The target is a DUF2283 domain-containing protein from Bacillus. Its site lies mostly on strands, where a nonpolar patch is bordered by acidic side chains.

Target sequence: MNLITYDKEAKMGYIHLIPLYSNSHIEFTDELDENPKIMLDIDNQGRIVGIELFGELSNLLKEFVKQKKIYRKKMYEDKKIYSFRINSNSYLKTISLKGITFYFADEMYKEFLGFDIVEIEPYDKYVLDSMSY

The starting design is a helical minibinder of 93 residues: NESEEKAVVKYVKDELDYFREQGEELTEKAAKGASKPNEKQLRVYQLLLEAMELKYDAYIKKGKVTEEELEDFKDFMAFNIDRISKALPILLQ

The two are predicted to dock like this:
Amino acid sequence: MNLITYDKEAKMGYIHLIPLYSNSHIEFTDELDENPKIMLDIDNQGRIVGIELFGELSNLLKEFVKQKKIYRKKMYEDKKIYSFRINSNSYLKTISLKGITFYFADEMYKEFLGFDIVEIEPYDKYVLDSMSY
Amino acid sequence: NESEEKAVVKYVKDELDYFREQGEELTEKAAKGASKPNEKQLRVYQLLLEAMELKYDAYIKKGKVTEEELEDFKDFMAFNIDRISKALPILLQ
């Protein structure tokens, strides 16, 4: 099952944080204030269940569509977190929202680098582990 | 089959026409100062509509499609019609 999709024609890339077979449903879609080309799908429990990249940003996800493992497990402040990175570039700015930290390489939040799931309790740990190195 | 494909294409076209018309009305009212829609939700609406229109145009231009391409089109549209339909009530308040 691919958690990352890329649609070249629609210029959309999508990262699923909840498995597609889940009974969870999207309640609304919101934009990331700092970069409106990044949109967040939020369910009725207020958690981010999907991250969408529009336009040129969507191209960042092209190489990940076939990968079954996308996270690296890390320890941060004695807690296990799940880290997704598009590349190895150093970050300059972050945005923390709903237990997710988004990373950017520039002051204007244009160069998206990935995210960390810092508050893991809302998510299925076994699913996250299965998609981790 | 061709009958199923034609039904899907017609359904999607009708939905896109509807959402486009609604989006044009919302934008026009906002520009005239007749309404103050949630700006973030309006941008979400417009981006979703743009993505779906790009997908539709690309699909129609293919002419002949495989079963896989039809299923991909159906899945893409079902997912995004659901999302844009949830943004619209927020904008009409």

Every structure and effect on binding described here comes from computation rather than experiment. Each trial swaps binder residues in the current lead, initially this starting design.

Arg43, on the binder's second helix, forms a salt bridge with target Glu31. Does the Arg43→Tyr variant hold on more tightly? Seemingly not; its predicted grip loosens greatly. No reliable pose emerges, perhaps because neutral tyrosine cannot replace the charge pairing.

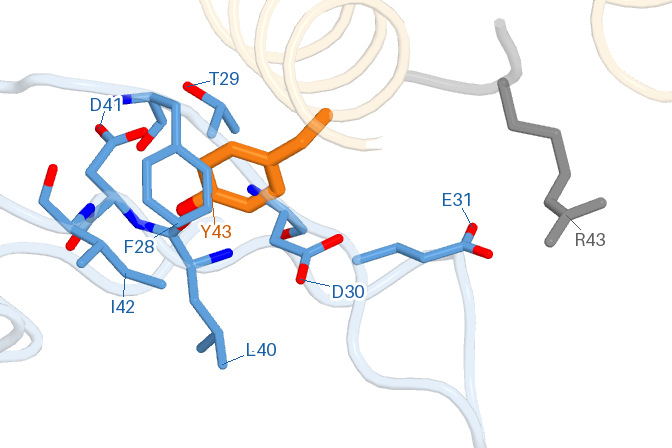
Arg43→Tyr overlaid on the earlier pose, with the old side chain gray, the new one orange and target residues, including Asp30 and Glu31, blue. Here and below, any dashes link polar atoms that lie close in one sampled model; some don't hold up in repeat predictions, and the text doesn't count them.

On the same helix, Val44 rests against target Thr29, Asp30 and Met39, while Leu48 grazes target Met39, Glu52 and Phe54. Is Val44→Thr with Leu48→Ala positive, negative or null for predicted affinity? Strongly negative, most likely. The binder's placement becomes uncertain. Adding a hydroxyl and shortening a side chain could each erode nonpolar packing.

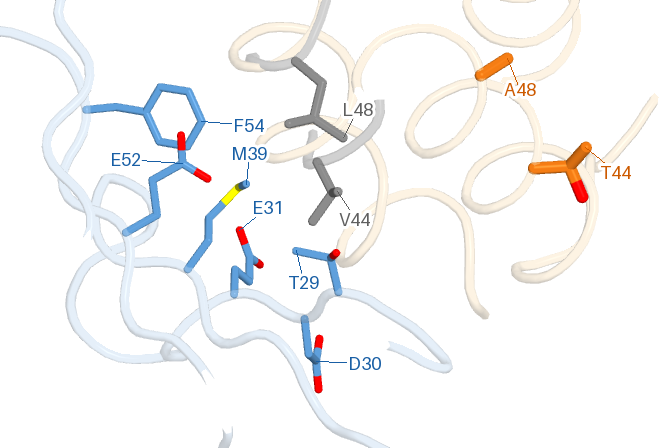
Val44→Thr and Leu48→Ala overlaid on the earlier pose, near target Thr29, Met39 and Phe54.

Lys86, on the third helix, hydrogen-bonds to the backbone of target Ile26. Does Lys86→Arg tend to improve or spoil modelled binding? It seems to do neither, so lysine stays. Arginine keeps the bond and adds contact with target His25 and Glu27, suggesting that either long, positive donor serves.

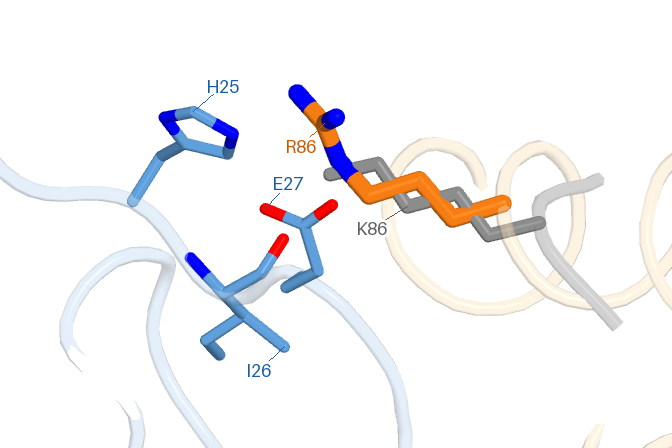
Lys86→Arg beside target His25, Ile26 and Glu27.

Binder Leu47 covers target Met39 and Phe54, while binder Arg83 touches target Ile26 and pairs with Asp41 and Glu52. What would you expect Leu47→Ala with Arg83→Gly to do to binding? Probably weaken it severely. No dependable complex is predicted. Lost packing, lost salt bridges and glycine's loosening of the helix could all contribute.

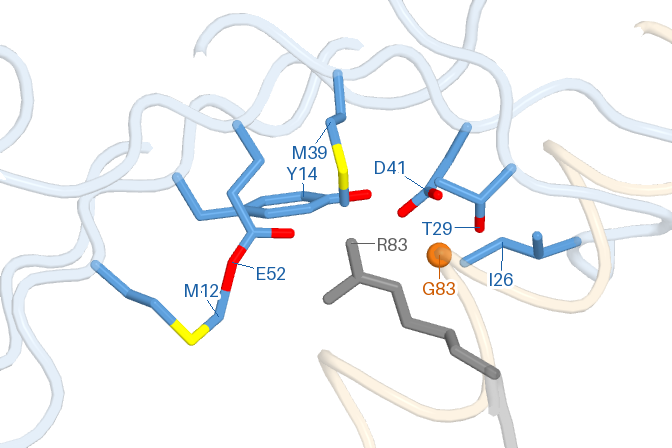
Arg83→Gly overlaid on the earlier pose, near target Ile26, Asp41 and Glu52.

Binder Arg43 pairs with target Glu31, and binder Lys86 bonds to target Ile26. Do Arg43→Tyr and Lys86→Tyr together tighten the hold? Seemingly not; the computed grip is far looser. Tyr43 lies against target Glu31 and Pro36, hydrogen-bonding to the latter's backbone, and Tyr86 meets target His25, Ile26 and Glu27. These contacts apparently cannot replace positive charge on an acidic surface.

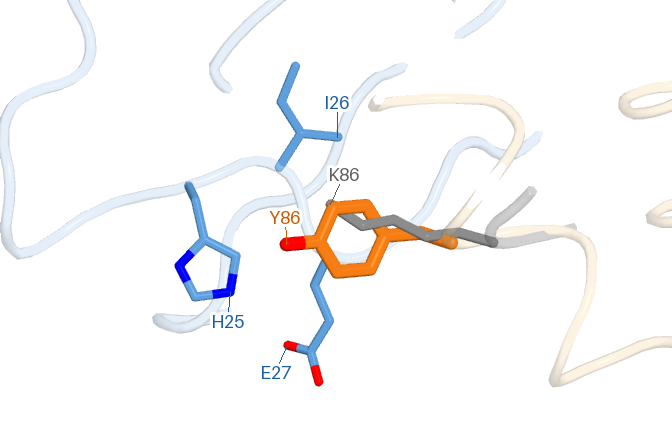
Lys86→Tyr beside target His25, Ile26 and Glu27.

Phe76, on the third helix, nestles against target Asp7, Ala10 and Met12. How does Phe76→Arg rate for predicted affinity? Very negative, most likely, with no trustworthy pose. Although an aspartate is nearby, a charged group probably sits poorly against the alanine and methionine.

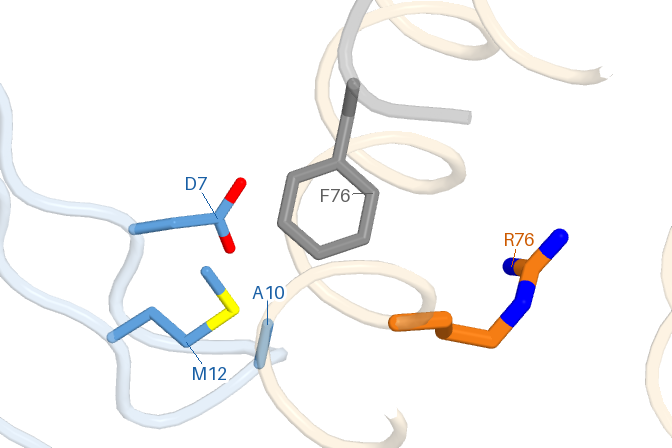
Phe76→Arg overlaid on the earlier pose, near target Asp7, Ala10 and Met12.

Lys40, on the second helix, forms salt bridges with target Asp30 and Asp33 and leans on Glu31. Would Lys40→Phe improve or spoil binding? It tends to spoil it badly in the prediction, leaving the pose unresolved. A nonpolar ring presumably offers little to this acidic cluster.

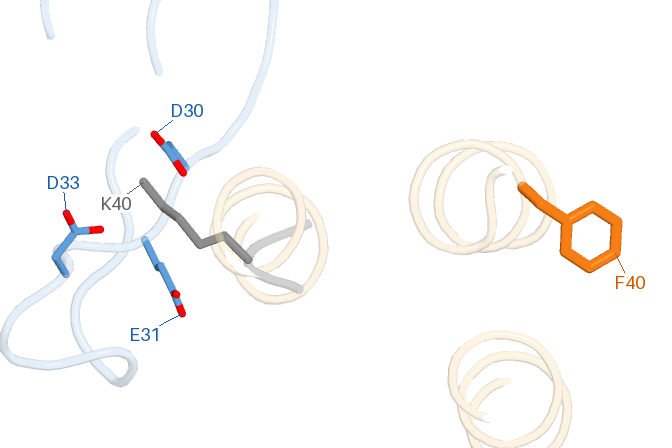
Lys40→Phe overlaid on the earlier pose, near target Asp30, Glu31 and Asp33.

Binder Lys86 reaches the backbone of target Ile26. What, if anything, should Lys86→Ser do to predicted binding? Probably weaken it greatly. The complex cannot be modelled reliably. Serine may be too short for the bond that lysine and arginine both make, and it lacks their charge.

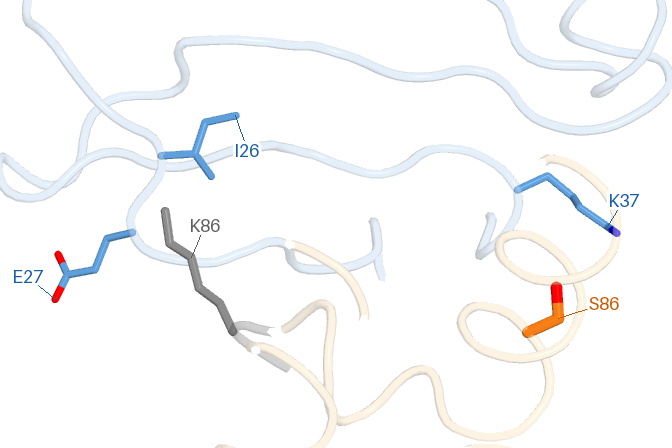
Lys86→Ser overlaid on the earlier pose, near target Ile26, Glu27 and Lys37.

Lys62, in a binder loop, brushes target Glu9, while binder Arg83 pairs with target Asp41 and Glu52. Does Lys62→Asn with Arg83→Thr grip more tightly? Seemingly not; the predicted hold loosens. Asn62 makes no lasting contact, and Thr83 hydrogen-bonds to target Asn23. Binder Leu48 and Asn80 gain packing against target Phe54 and Met12 respectively, but binder Lys55 loses its bridge to target Glu9. The missing salt bridges plausibly outweigh the gains.

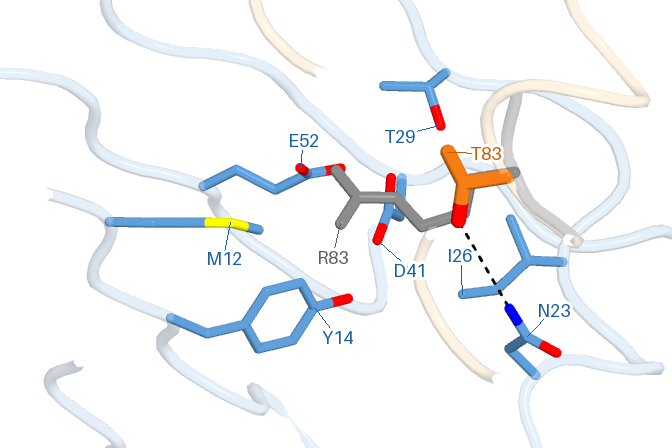
Arg83→Thr with target Asn23, Asp41 and Glu52.

Arg20 and Ala30, on the first helix, have no regular target partner. Is Arg20→Glu with Ala30→Leu positive, negative or null for computed affinity? Sharply negative, most likely. Neither new residue engages the target steadily, yet the pose changes. Direct contacts do not explain the loss.

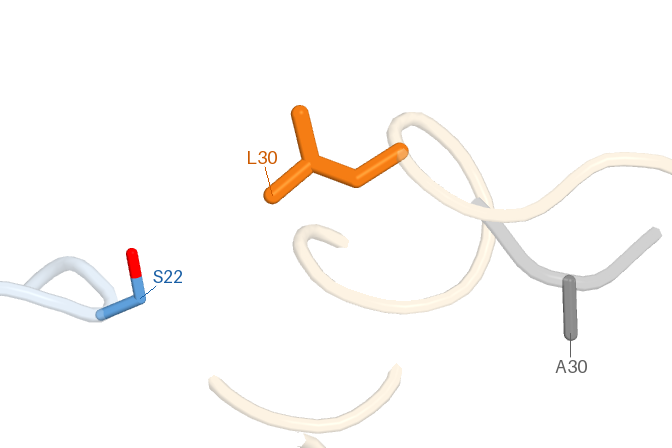
Ala30→Leu near target Ser22, with the old binder overlaid on the new pose.

Binder Lys40 bridges target Asp30 and Asp33, and its neighbour Gln41 hydrogen-bonds to the backbone of target Thr29. Do Lys40→Tyr and Gln41→Met help or harm? They tend to harm predicted binding greatly. Tyr40 retains only packing against target Glu31, and Met41 skims Thr29, so the lost polar interactions are the likely cause.

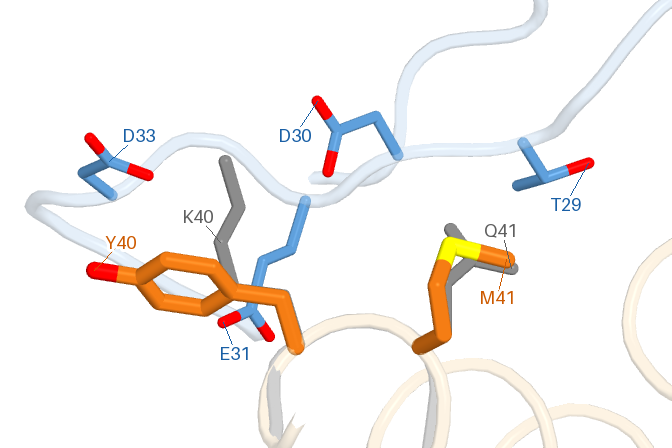
Lys40→Tyr and Gln41→Met with target Thr29, Asp30, Glu31 and Asp33.

Tyr59, on the second helix, makes no sustained contact with the target. What would you expect of Tyr59→Phe? It probably strengthens binding, according to the prediction, and this variant becomes the current lead. Phenylalanine also stays off the target, so contacts offer no explanation. Removing the hydroxyl might suit the binder's own packing.

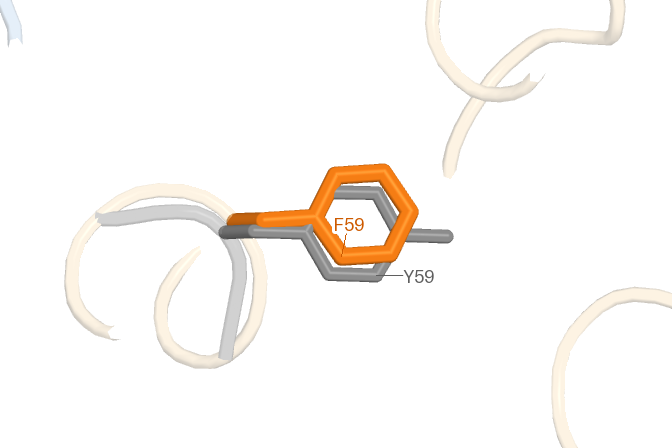
Tyr59→Phe, with no target residue close enough to draw.

Binder Phe76 presses against target Asp7, Ala10 and Met12. Does the Phe76→Met variant hold on more tightly? Seemingly not; its modelled grip stays similar, and phenylalanine is kept. Methionine touches the same residues only lightly. Given the arginine result, nonpolar character may matter more here than the ring.

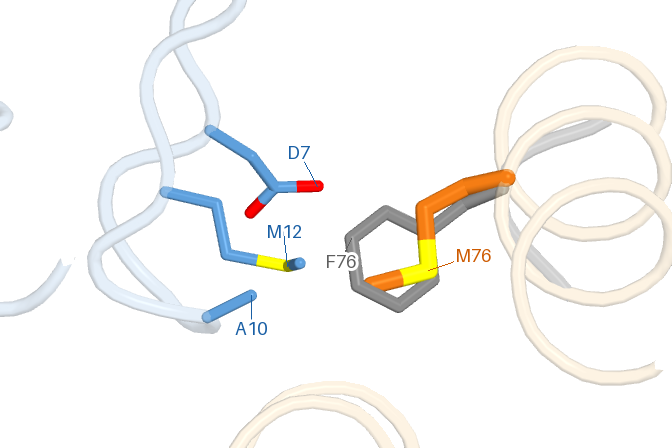
Phe76→Met beside target Asp7, Ala10 and Met12.

Binder Lys40 pairs with target Asp30 and Asp33, while Ile90, on the third helix, just reaches target Phe28. How does Lys40→Glu with Ile90→Met rate for predicted affinity? Negative, most likely. Met90 settles against Phe28, and Glu40 bonds to the backbone of target Glu31, but binder Val44 loses contact with Asp30. Repulsion between Glu40 and the acidic cluster probably outweighs the additions.

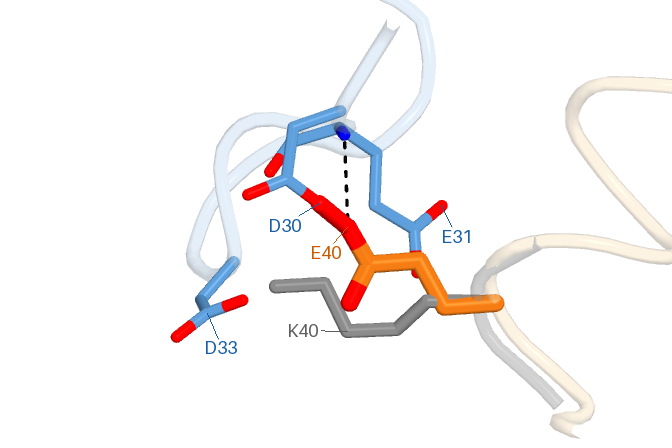
Lys40→Glu beside target Asp30, Glu31 and Asp33.

Ala51, on the second helix, sits against target Met12. Does Ala51→Trp tend to improve or spoil computed binding? It tends to spoil it severely. Tryptophan contacts target Ala10, Met12 and Glu52, and binder Lys40 gains a bond to the backbone of target Glu31. Even so, the ring may be too bulky for such a close approach.

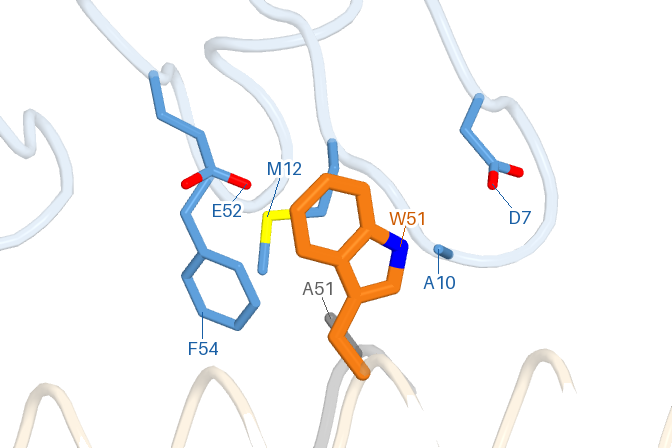
Ala51→Trp among target Ala10, Met12, Glu52 and Phe54.

Binder Ala51 touches target Met12, while Gly63, in a binder loop, has no steady target partner. What should Ala51→Gly with Gly63→Pro do to predicted binding? Probably strengthen it, and both swaps join the current lead. Gly51 only grazes target Ala10, Met12 and Phe54, and Pro63 makes no lasting contact. Glycine may ease the fit, or proline may stiffen the loop, but neither swap is tested alone.

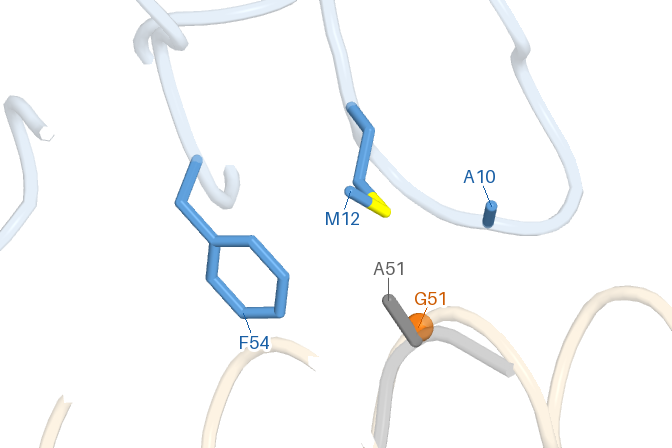
Ala51→Gly beside target Ala10, Met12 and Phe54.

Pro37, in a binder loop, and Asp57, on the second helix, lack consistent target contacts. Do Pro37→Lys and Asp57→Asn tighten the hold? Seemingly not; the predicted grip stays similar, and neither is kept. Both positions remain off the interface, suggesting that extra positive charge does little without a partner.

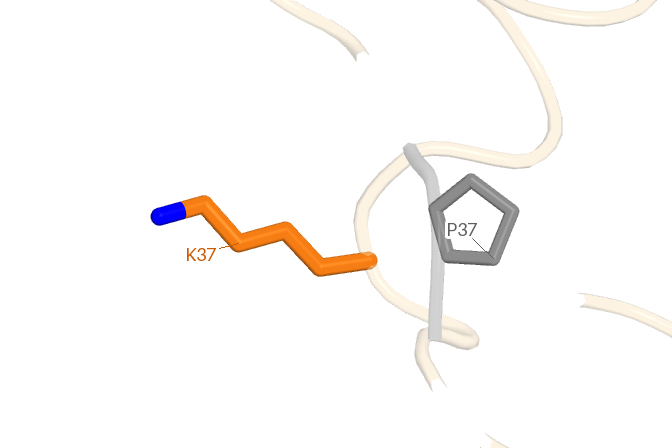
Pro37→Lys, with the old binder overlaid on the new pose and no target residue close enough to draw.

The best design overall carries Tyr59→Phe, Ala51→Gly and Gly63→Pro, and is predicted to bind far better than the start: NESEEKAVVKYVKDELDYFREQGEELTEKAAKGASKPNEKQLRVYQLLLEGMELKYDAFIKKPKVTEEELEDFKDFMAFNIDRISKALPILLQ

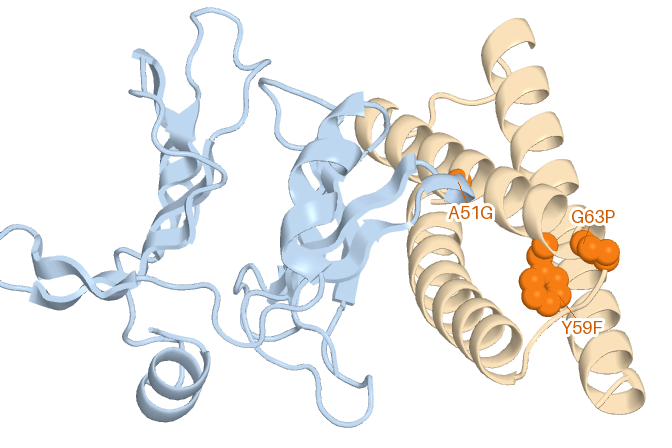
The final complex, with the target pale blue, the binder pale orange and side chains that differ from the start as orange spheres.

What does this target want from a binder? The predictions favor positive side chains facing its acids: binder Lys40 at target Asp30 and Asp33, Arg43 at Glu31 and, judging from paired swaps, Arg83 at Asp41 and Glu52. Binder Lys55 also bridges target Asp7 and Glu9, though it is never varied. Binder position 86 suits lysine or arginine, long enough to reach the backbone of target Ile26.

Between these charges, the predictions favor nonpolar side chains at binder positions 44, 47, 48 and 76, over target Met12, Met39 and Phe54, though only 76 is tested alone. They also favor a small residue at binder position 51, phenylalanine at 59, and Pro63 together with Gly51. They disfavor replacing the interface's positive residues with aromatic, short or acidic ones, putting arginine at 76, or adding bulk at 51.